The target is 3-hydroxyacyl-ACP dehydratase from Streptomyces.

Target sequence: MTAPSVSLLGLEPRSVLRDGGAVTARATVDPGHEVFPGHYPGFPVLPGVCLIEYADRSILFDQRRLDRERELVAVDRCRFRAPVFPGDELTLRVEYADGDDAAPELRSDVVVSTGRGRVAELRLRHRTVATGAGR

Starting nanobody, numbered sequentially along the chain: QVQLVESGGGLVQAGGSLRLSCAASGRTFSIFLMGWYRQAPGKQRELVAAIFLIGRAKYGDFVKGRFTISRGNAKNTVYLQMNSLSVEDTAVYYCAAQTFDDIHDTVDILKDFNYWGQGTQVTVSS

This is the structural model for those sequences.
Amino acid sequence: MTAPSVSLLGLEPRSVLRDGGAVTARATVDPGHEVFPGHYPGFPVLPGVCLIEYADRSILFDQRRLDRERELVAVDRCRFRAPVFPGDELTLRVEYADGDDAAPELRSDVVVSTGRGRVAELRLRHRTVATGAGR
Amino acid sequence: QVQLVESGGGLVQAGGSLRLSCAASGRTFSIFLMGWYRQAPGKQRELVAAIFLIGRAKYGDFVKGRFTISRGNAKNTVYLQMNSLSVEDTAVYYCAAQTFDDIHDTVDILKDFNYWGQGTQVTVSS
Repeated sequence: MTAPSVSLLGLEPRSVLRDGGAVTARATVDPGHEVFPGHYPGFPVLPGVCLIEYADRSILFDQRRLDRERELVAVDRCRFRAPVFPGDELTLRVEYADGDDAAPELRSDVVVSTGRGRVAELRLRHRTVATGAGR
Repeated sequence: QVQLVESGGGLVQAGGSLRLSCAASGRTFSIFLMGWYRQAPGKQRELVAAIFLIGRAKYGDFVKGRFTISRGNAKNTVYLQMNSLSVEDTAVYYCAAQTFDDIHDTVDILKDFNYWGQGTQVTVSS
């Protein structure tokens, strides 16, 4: 059973596209989300940890449509280079360092960008979850 | 920069229930996940439950459906509902948080928690 993951920050990929060995996900930062009045009053900024969740969800989506179950096990690098504001259009690019079928771990190099340029760089590792017939 | 305060521990008879709470304060928007660990005398600290920002949860194998982790409406509080308690559940229960700012080294999910509460005692009597 798949329970839908509701993004608390309105940051859900609208598309996740494959092009050779790379994956591109796109999303819009919901300007109406409740986090912004409190983060920060007078200066709304998306919390950086939301970009990690966005990347994880996008990778899980990509892998699940290939019948691969993955689980985030480590963040090997995380740099937040610029702020992300309500209404920004996010583009996430994922490159799988050892190919998209790597096991027992999938290593992902992730860049997140807006119209103003690069906002985050992430390096994530996912383990392969043993597939069960009953998922 | 993050402080965690547990509450709700105490003495309960076997078969009973308790609800633990953990309130986070400080830089709470840097929290990627929160969780509960427990440590009984002479044993290693072990994962009870953890919950991600979006509400996804993981449980230790010994939980066997008896415990439920959840976030409060404000997302700065996590709860652990513990049902069907047995004497083997007697332990100090610690709230923990894993945060991210810029990092230079690997951070293992569910292993490298960087903020811990003081712990709350749960004692289950037969």

Every binding outcome here comes from assessing the interface of a predicted structure, so structures and outcomes alike are computed, not measured.

The first variant changes the binder's isoleucine 109 to phenylalanine. In CDR3, Ile109 rests against target Leu72, Val73 and Ala74, with a backbone hydrogen bond to Val73. Taken on its own, this mutation appears to strongly disfavor predicted binding. The variant has no reliable bound position, possibly because the ring is too bulky to let the backbones pair.

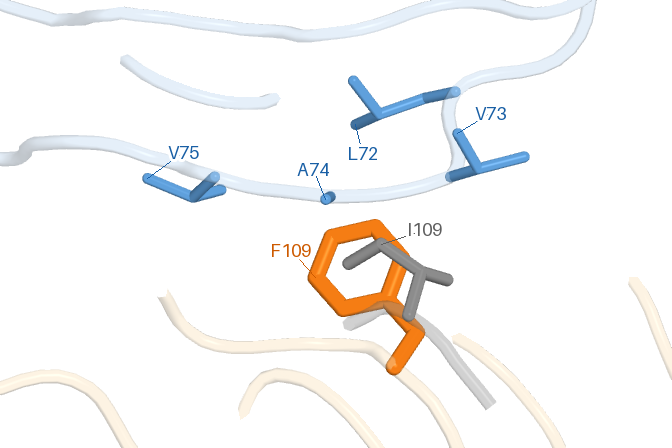
Isoleucine 109 to phenylalanine near target Leu72, Val73 and Ala74, with the old side chain gray, the new one orange and target residues blue. The close-ups each come from a single predicted structure, whose polar contacts are dashed; the text goes by what most predictions agree on, which may be fewer bonds.

In CDR2, isoleucine 54 to glycine removes a side chain that lies against target Glu53 and Arg57. Carrying this mutation, the binder is expected to attach far more firmly, and it becomes the baseline. The Gly54 backbone hydrogen-bonds to target Glu53, suggesting that this charged helix suits a close, polar backbone better than a greasy side chain.

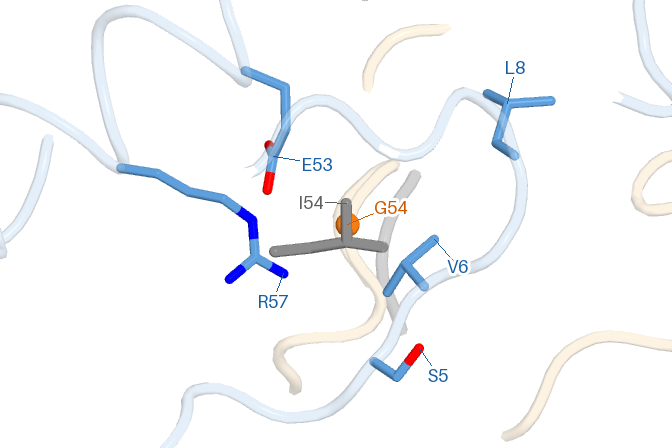
Isoleucine 54 to glycine beside target Leu8, Glu53 and Arg57.

The next variant combines leucine 53 to glycine, isoleucine 103 to methionine and valine 107 to isoleucine. CDR2's Leu53 touches target Leu8, Val49 and Cys50. In CDR3, Ile103 contacts target Val75, Arg77 and Cys78, while Val107 pairs with the Val75 backbone. Next to the baseline, this variant is predicted to bind worse. Gly53 only grazes target Glu53, Met103 loses backbone hydrogen bonds to target Cys78 and Arg79, and Ile107 keeps its pairing. Either loss could be responsible.

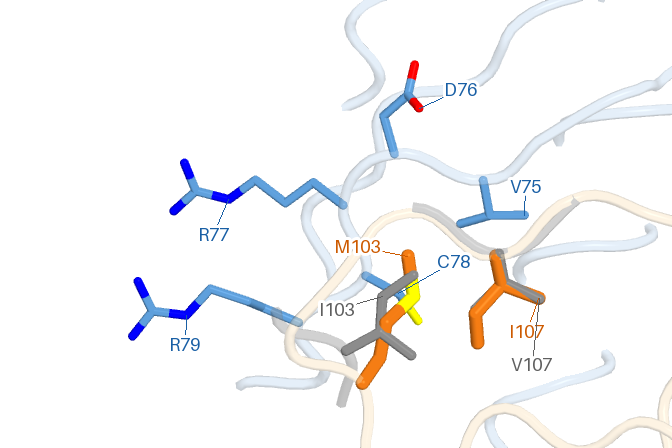
Isoleucine 103 to methionine and valine 107 to isoleucine along target Val75 through Arg79.

Isoleucine 31 to methionine comes with threonine 106 to asparagine and aspartate 108 to tryptophan. CDR1's Ile31 brushes target Val49. In CDR3, Thr106 hydrogen-bonds to target Asp76, and Asp108 skims target Val73, Ala74 and Arg125. For this variant, predicted affinity declines sharply. No dependable complex emerges, so contacts cannot tell us which mutation is to blame.

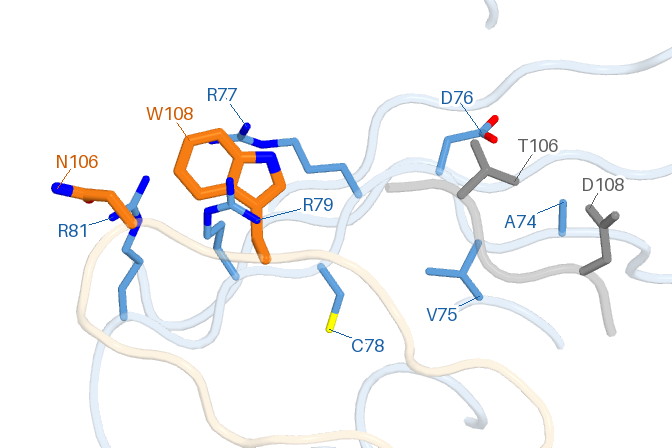
Aspartate 108 to tryptophan and threonine 106 to asparagine, laid onto the earlier design's pose near target Ala74, Val75 and Asp76.

Aspartate 108 to arginine reverses the charge at that loose contact with target Val73, Ala74 and Arg125. The computed verdict is improved binding, and Arg108 joins the baseline. It still only brushes target Val73 and Ala74 and gains no salt bridge, so the contacts leave the improvement unexplained.

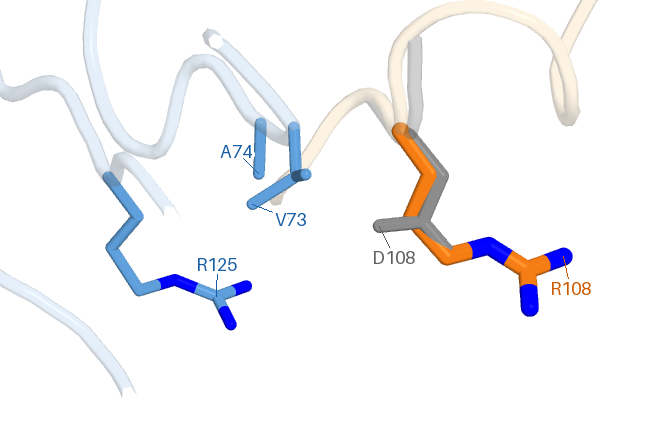
Aspartate 108 to arginine near target Val73, Ala74 and Arg125.

Leucine 110 to tyrosine alters a CDR3 residue with no lasting target contact. By itself, the mutation appears to favor predicted binding, and it is carried forward. Tyr110 leans on target Glu71 and hydrogen-bonds to it. Its longer reach and polar tip probably extend the interface along the target strand.

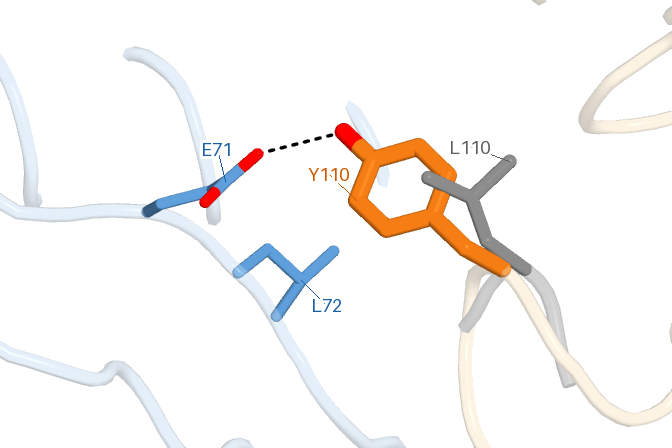
Leucine 110 to tyrosine beside target Glu71 and Leu72.

Another CDR3 variant brings together phenylalanine 100 to leucine, histidine 104 to glutamate and aspartate 105 to glycine. Phe100 sits against target Ile52 and Val75, His104 has no consistent partner, and Asp105 just reaches target Val75. With these mutations, the binder is expected to attach about as firmly, so the baseline stays. Leu100 keeps target Ile52, while Glu104 and Gly105 make only glancing contacts. Little of importance seems to be gained or lost.

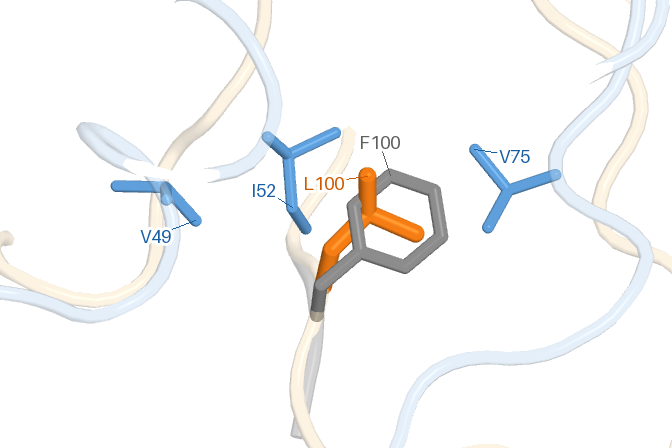
Phenylalanine 100 to leucine near target Val49, Ile52 and Val75.

Next come phenylalanine 29 to threonine, glycine 54 to asparagine and aspartate 102 to isoleucine. CDR1's Phe29 nestles among target Val35, Gly38, His39 and Pro47, and the Gly54 backbone bonds to target Glu53 and Arg57. CDR3's Asp102 forms a salt bridge with target Arg79 and a hydrogen bond to the Phe80 backbone. Compared with the baseline, the variant binds worse in the prediction.

Thr29 hydrogen-bonds to target His39 but covers less surface, Asn54 trades its backbone bonds for contact with target Ser7 and Glu53, and Ile102 cannot replace the aspartate's polar links. Binder Leu53 and Ile103 lose contacts too, so the cost may be shared.

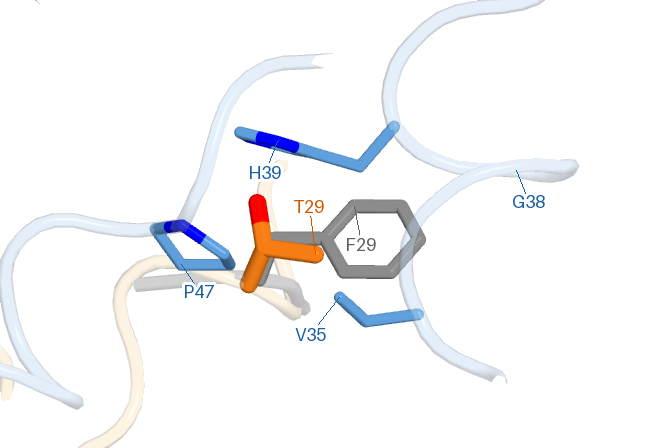
Phenylalanine 29 to threonine among target Val35, Gly38, His39 and Pro47.

Glycine 54 to glutamine adds a polar side chain where the binder's backbone meets target Glu53 and Arg57. Modelled affinity declines. Gln54 lies against both residues but keeps the backbone hydrogen bond only to Glu53. Since isoleucine and glutamine both trail glycine, the likelier problem here is bulk, whether greasy or polar.

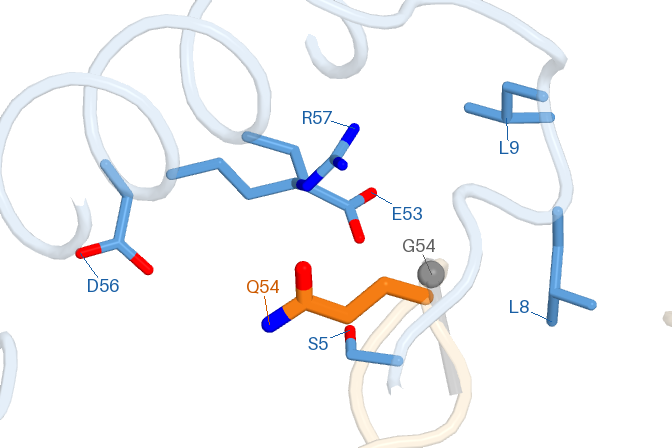
Glycine 54 to glutamine near target Glu53, Asp56 and Arg57.

Aspartate 105 to glycine now appears alone, removing a side chain at the fringe of target Val75. The predicted verdict is essentially unchanged binding, and the mutation is not kept. Gly105 lightly touches target Val75 and Asp76, suggesting that the aspartate contributes little.

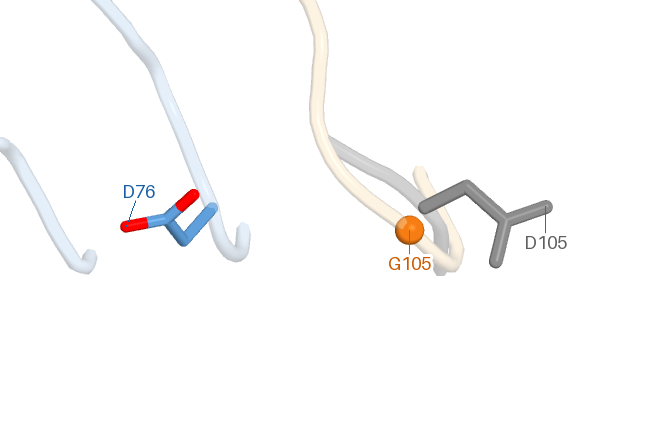
Aspartate 105 to glycine beside target Asp76.

Phenylalanine 100 to leucine also gets its own variant, replacing the ring that meets target Ile52 and Val75. In isolation, it appears binding-neutral in the model, and the baseline stays. Leu100 gives up Val75 but holds Ile52, so a smaller hydrophobic side chain seems sufficient.

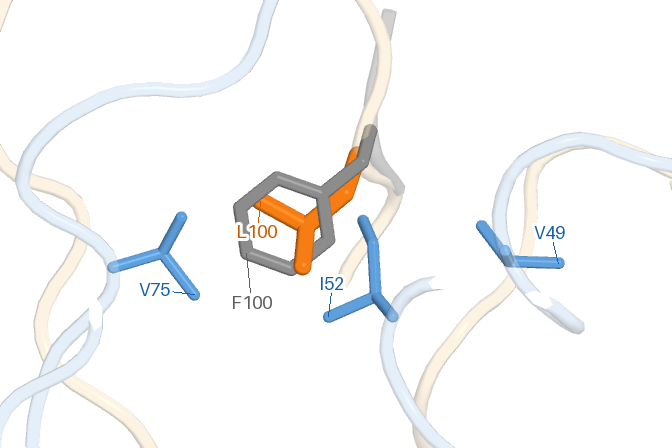
Phenylalanine 100 to leucine facing target Val49, Ile52 and Val75.

Valine 107 to isoleucine enlarges a residue whose backbone pairs with target Val75. Carrying it, the binder is predicted to attach with about equal firmness, and valine is retained. The hydrogen bond survives, as makes sense for a contact that does not use the side chain.

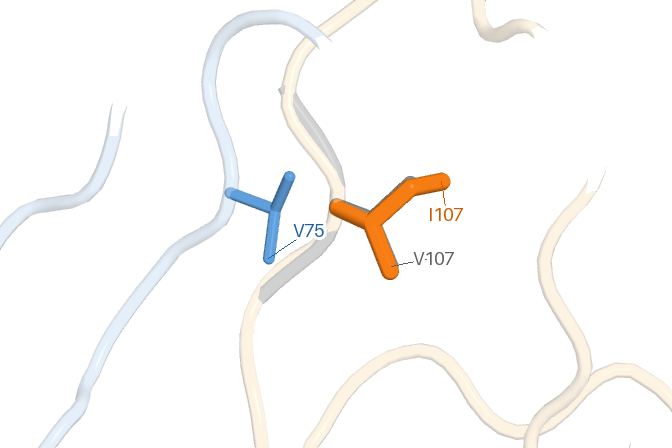
Valine 107 to isoleucine next to target Val75.

In CDR1, phenylalanine 32 to valine shrinks a side chain that spans target Val49, Ile52, Glu53 and Leu72. Against the baseline, this variant is expected to bind worse. Val32 reaches only Val49. Binder Leu53 also loses target Cys50, and Tyr110 loses its hydrogen bond to target Glu71. The ring probably fills the space between helix and strand and helps seat the other loops.

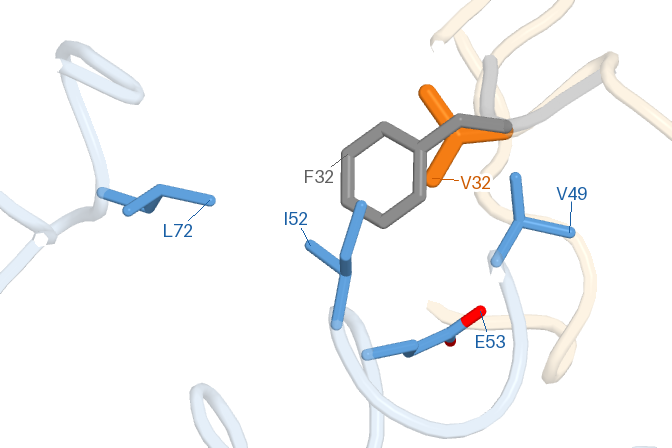
Phenylalanine 32 to valine among target Val49, Ile52, Glu53 and Leu72.

Histidine 104 to glutamate puts a negative charge at a CDR3 position with no regular target partner. Predicted affinity holds steady, as does the baseline. Glu104 finds no lasting contact either, which likely explains the lack of effect.

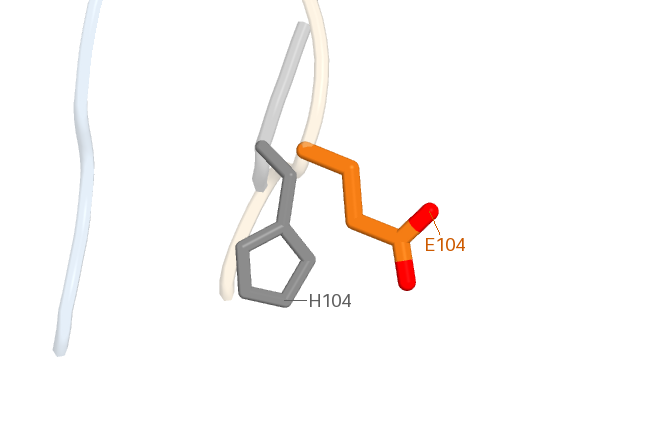
Histidine 104 to glutamate, with no target residue close enough to be drawn.

Glycine 55 to glutamate changes a CDR2 residue that skims target Leu8, Glu53 and Arg57. The computed verdict is reduced binding. Glu55 makes no stable contact, and binder Leu53 now rests against target Glu53 without its backbone hydrogen bond. Added bulk or repulsion from Glu53 may shift the loop.

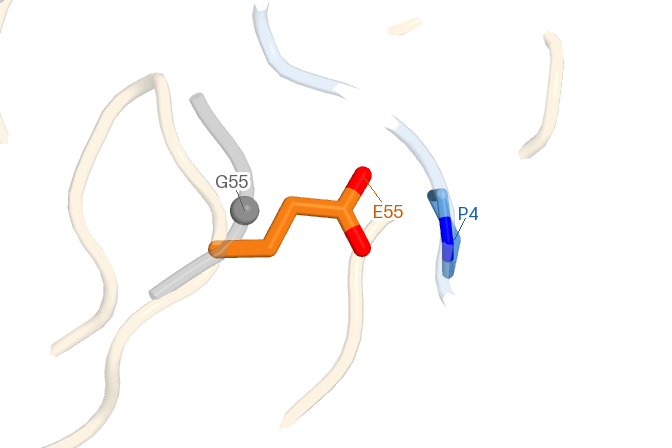
Glycine 55 to glutamate near target Pro4.

Arginine 108 to lysine keeps the positive charge at the edge of target Val73 and Ala74. On its own, it appears neutral for predicted binding, and arginine stays. Lys108 makes the same faint contacts, though binder Tyr110 no longer leans on target Glu71. With lysine matching arginine and aspartate trailing it, charge may matter more than shape.

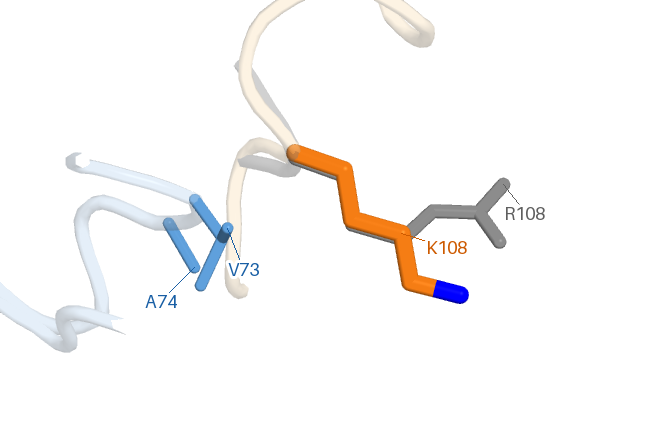
Arginine 108 to lysine beside target Val73 and Ala74.

Isoleucine 103 to methionine replaces the branched side chain lying across target Val75, Arg77 and Cys78. The binder is expected to hold on about as firmly, leaving the baseline unchanged. Met103 preserves those contacts and the backbone bond to Cys78, while binder His104 now touches target Arg79. Because this mutation and valine 107 to isoleucine are each tolerated, leucine 53 to glycine is the likeliest cause of their earlier joint decline, although the baseline has since changed.

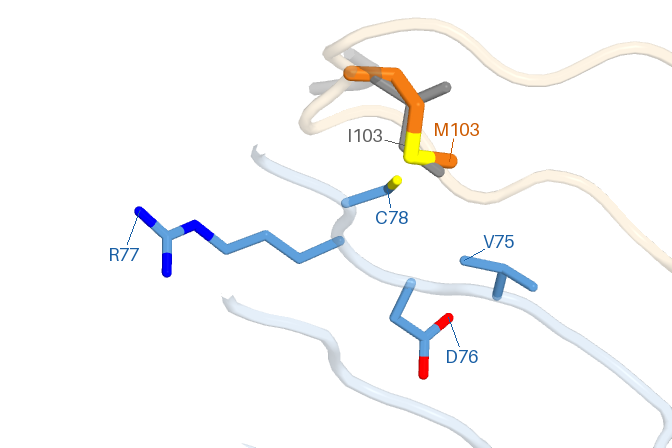
Isoleucine 103 to methionine along target Val75 through Cys78.

Glutamine 98 to leucine is combined with phenylalanine 100 to leucine and histidine 104 to glutamate. Of these CDR3 residues, only Phe100 consistently touches the target, at Ile52 and Val75. Next to the baseline, this variant is predicted to bind better, and all three mutations are kept.

Leu98 has no persistent contact, Leu100 holds target Ile52, and Glu104 now forms a salt bridge with target Arg79. Meanwhile, binder Phe29 loses target Pro47, and Tyr110 loses its hydrogen bond to target Glu71. Leu100 and Glu104 are each neutral alone, so Leu98 may reshape the loop and bring the salt bridge within reach, but no variant isolates it.

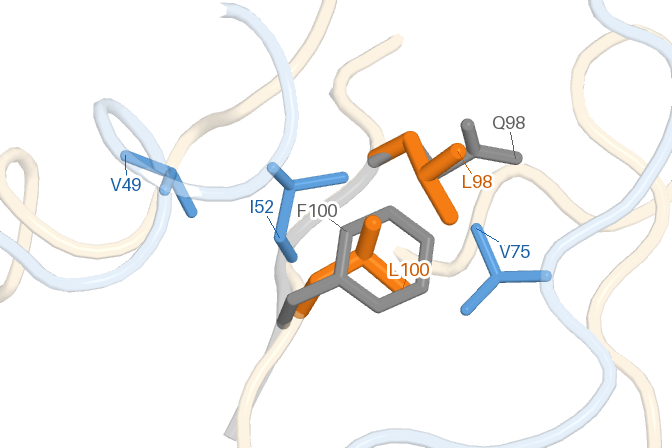
Phenylalanine 100 to leucine and glutamine 98 to leucine, shown with target Val49, Ile52 and Val75.

That variant is the best overall, with a confidently modelled interface and far better predicted binding than the start. It carries isoleucine 54 to glycine, glutamine 98 to leucine, phenylalanine 100 to leucine, histidine 104 to glutamate, aspartate 108 to arginine and leucine 110 to tyrosine.

Final sequence: QVQLVESGGGLVQAGGSLRLSCAASGRTFSIFLMGWYRQAPGKQRELVAAIFLGGRAKYGDFVKGRFTISRGNAKNTVYLQMNSLSVEDTAVYYCAALTLDDIEDTVRIYKDFNYWGQGTQVTVSS

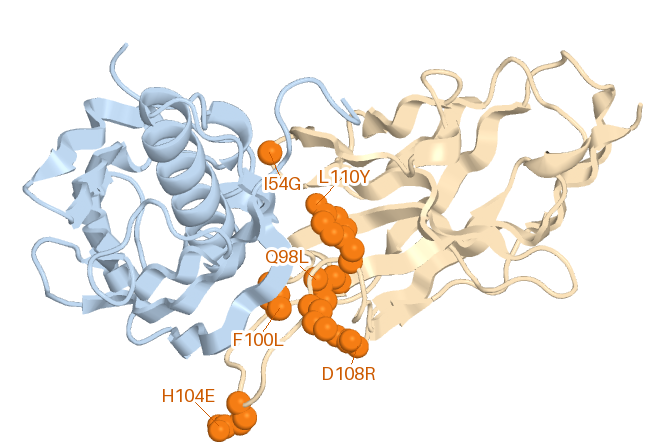
The whole final complex, with the target pale blue, the binder pale orange and side chains that differ from the start as orange spheres.

For this target, the predictions favor a CDR3 that runs along the strand from Glu71 to Phe80, pairing backbones through binder positions 103, 107 and 109. The first two accept modest hydrophobic swaps, while 109 strongly prefers isoleucine to phenylalanine. Polar side chains line this stretch: binder Asp102 and Glu104 by target Arg79, Thr106 by target Asp76, and Lys58 and Tyr110 by target Glu71. A positive residue is favored at 108, and leucine at 98 in the company of Leu100 and Glu104.

Over the target's helices and loops, the favored designs keep aromatic rings at binder positions 29 and 32, leucine at 53, and leucine or phenylalanine at 100. Glycines at 54 and 55 suit the charged helix, where binder Arg56 pairs with target Asp56. The predictions argue against adding side chains at those glycines, shrinking Phe32 or crowding position 109. The evidence for keeping Phe29, Leu53, Asp102 and Thr106 is less direct, since each is changed only alongside other mutations.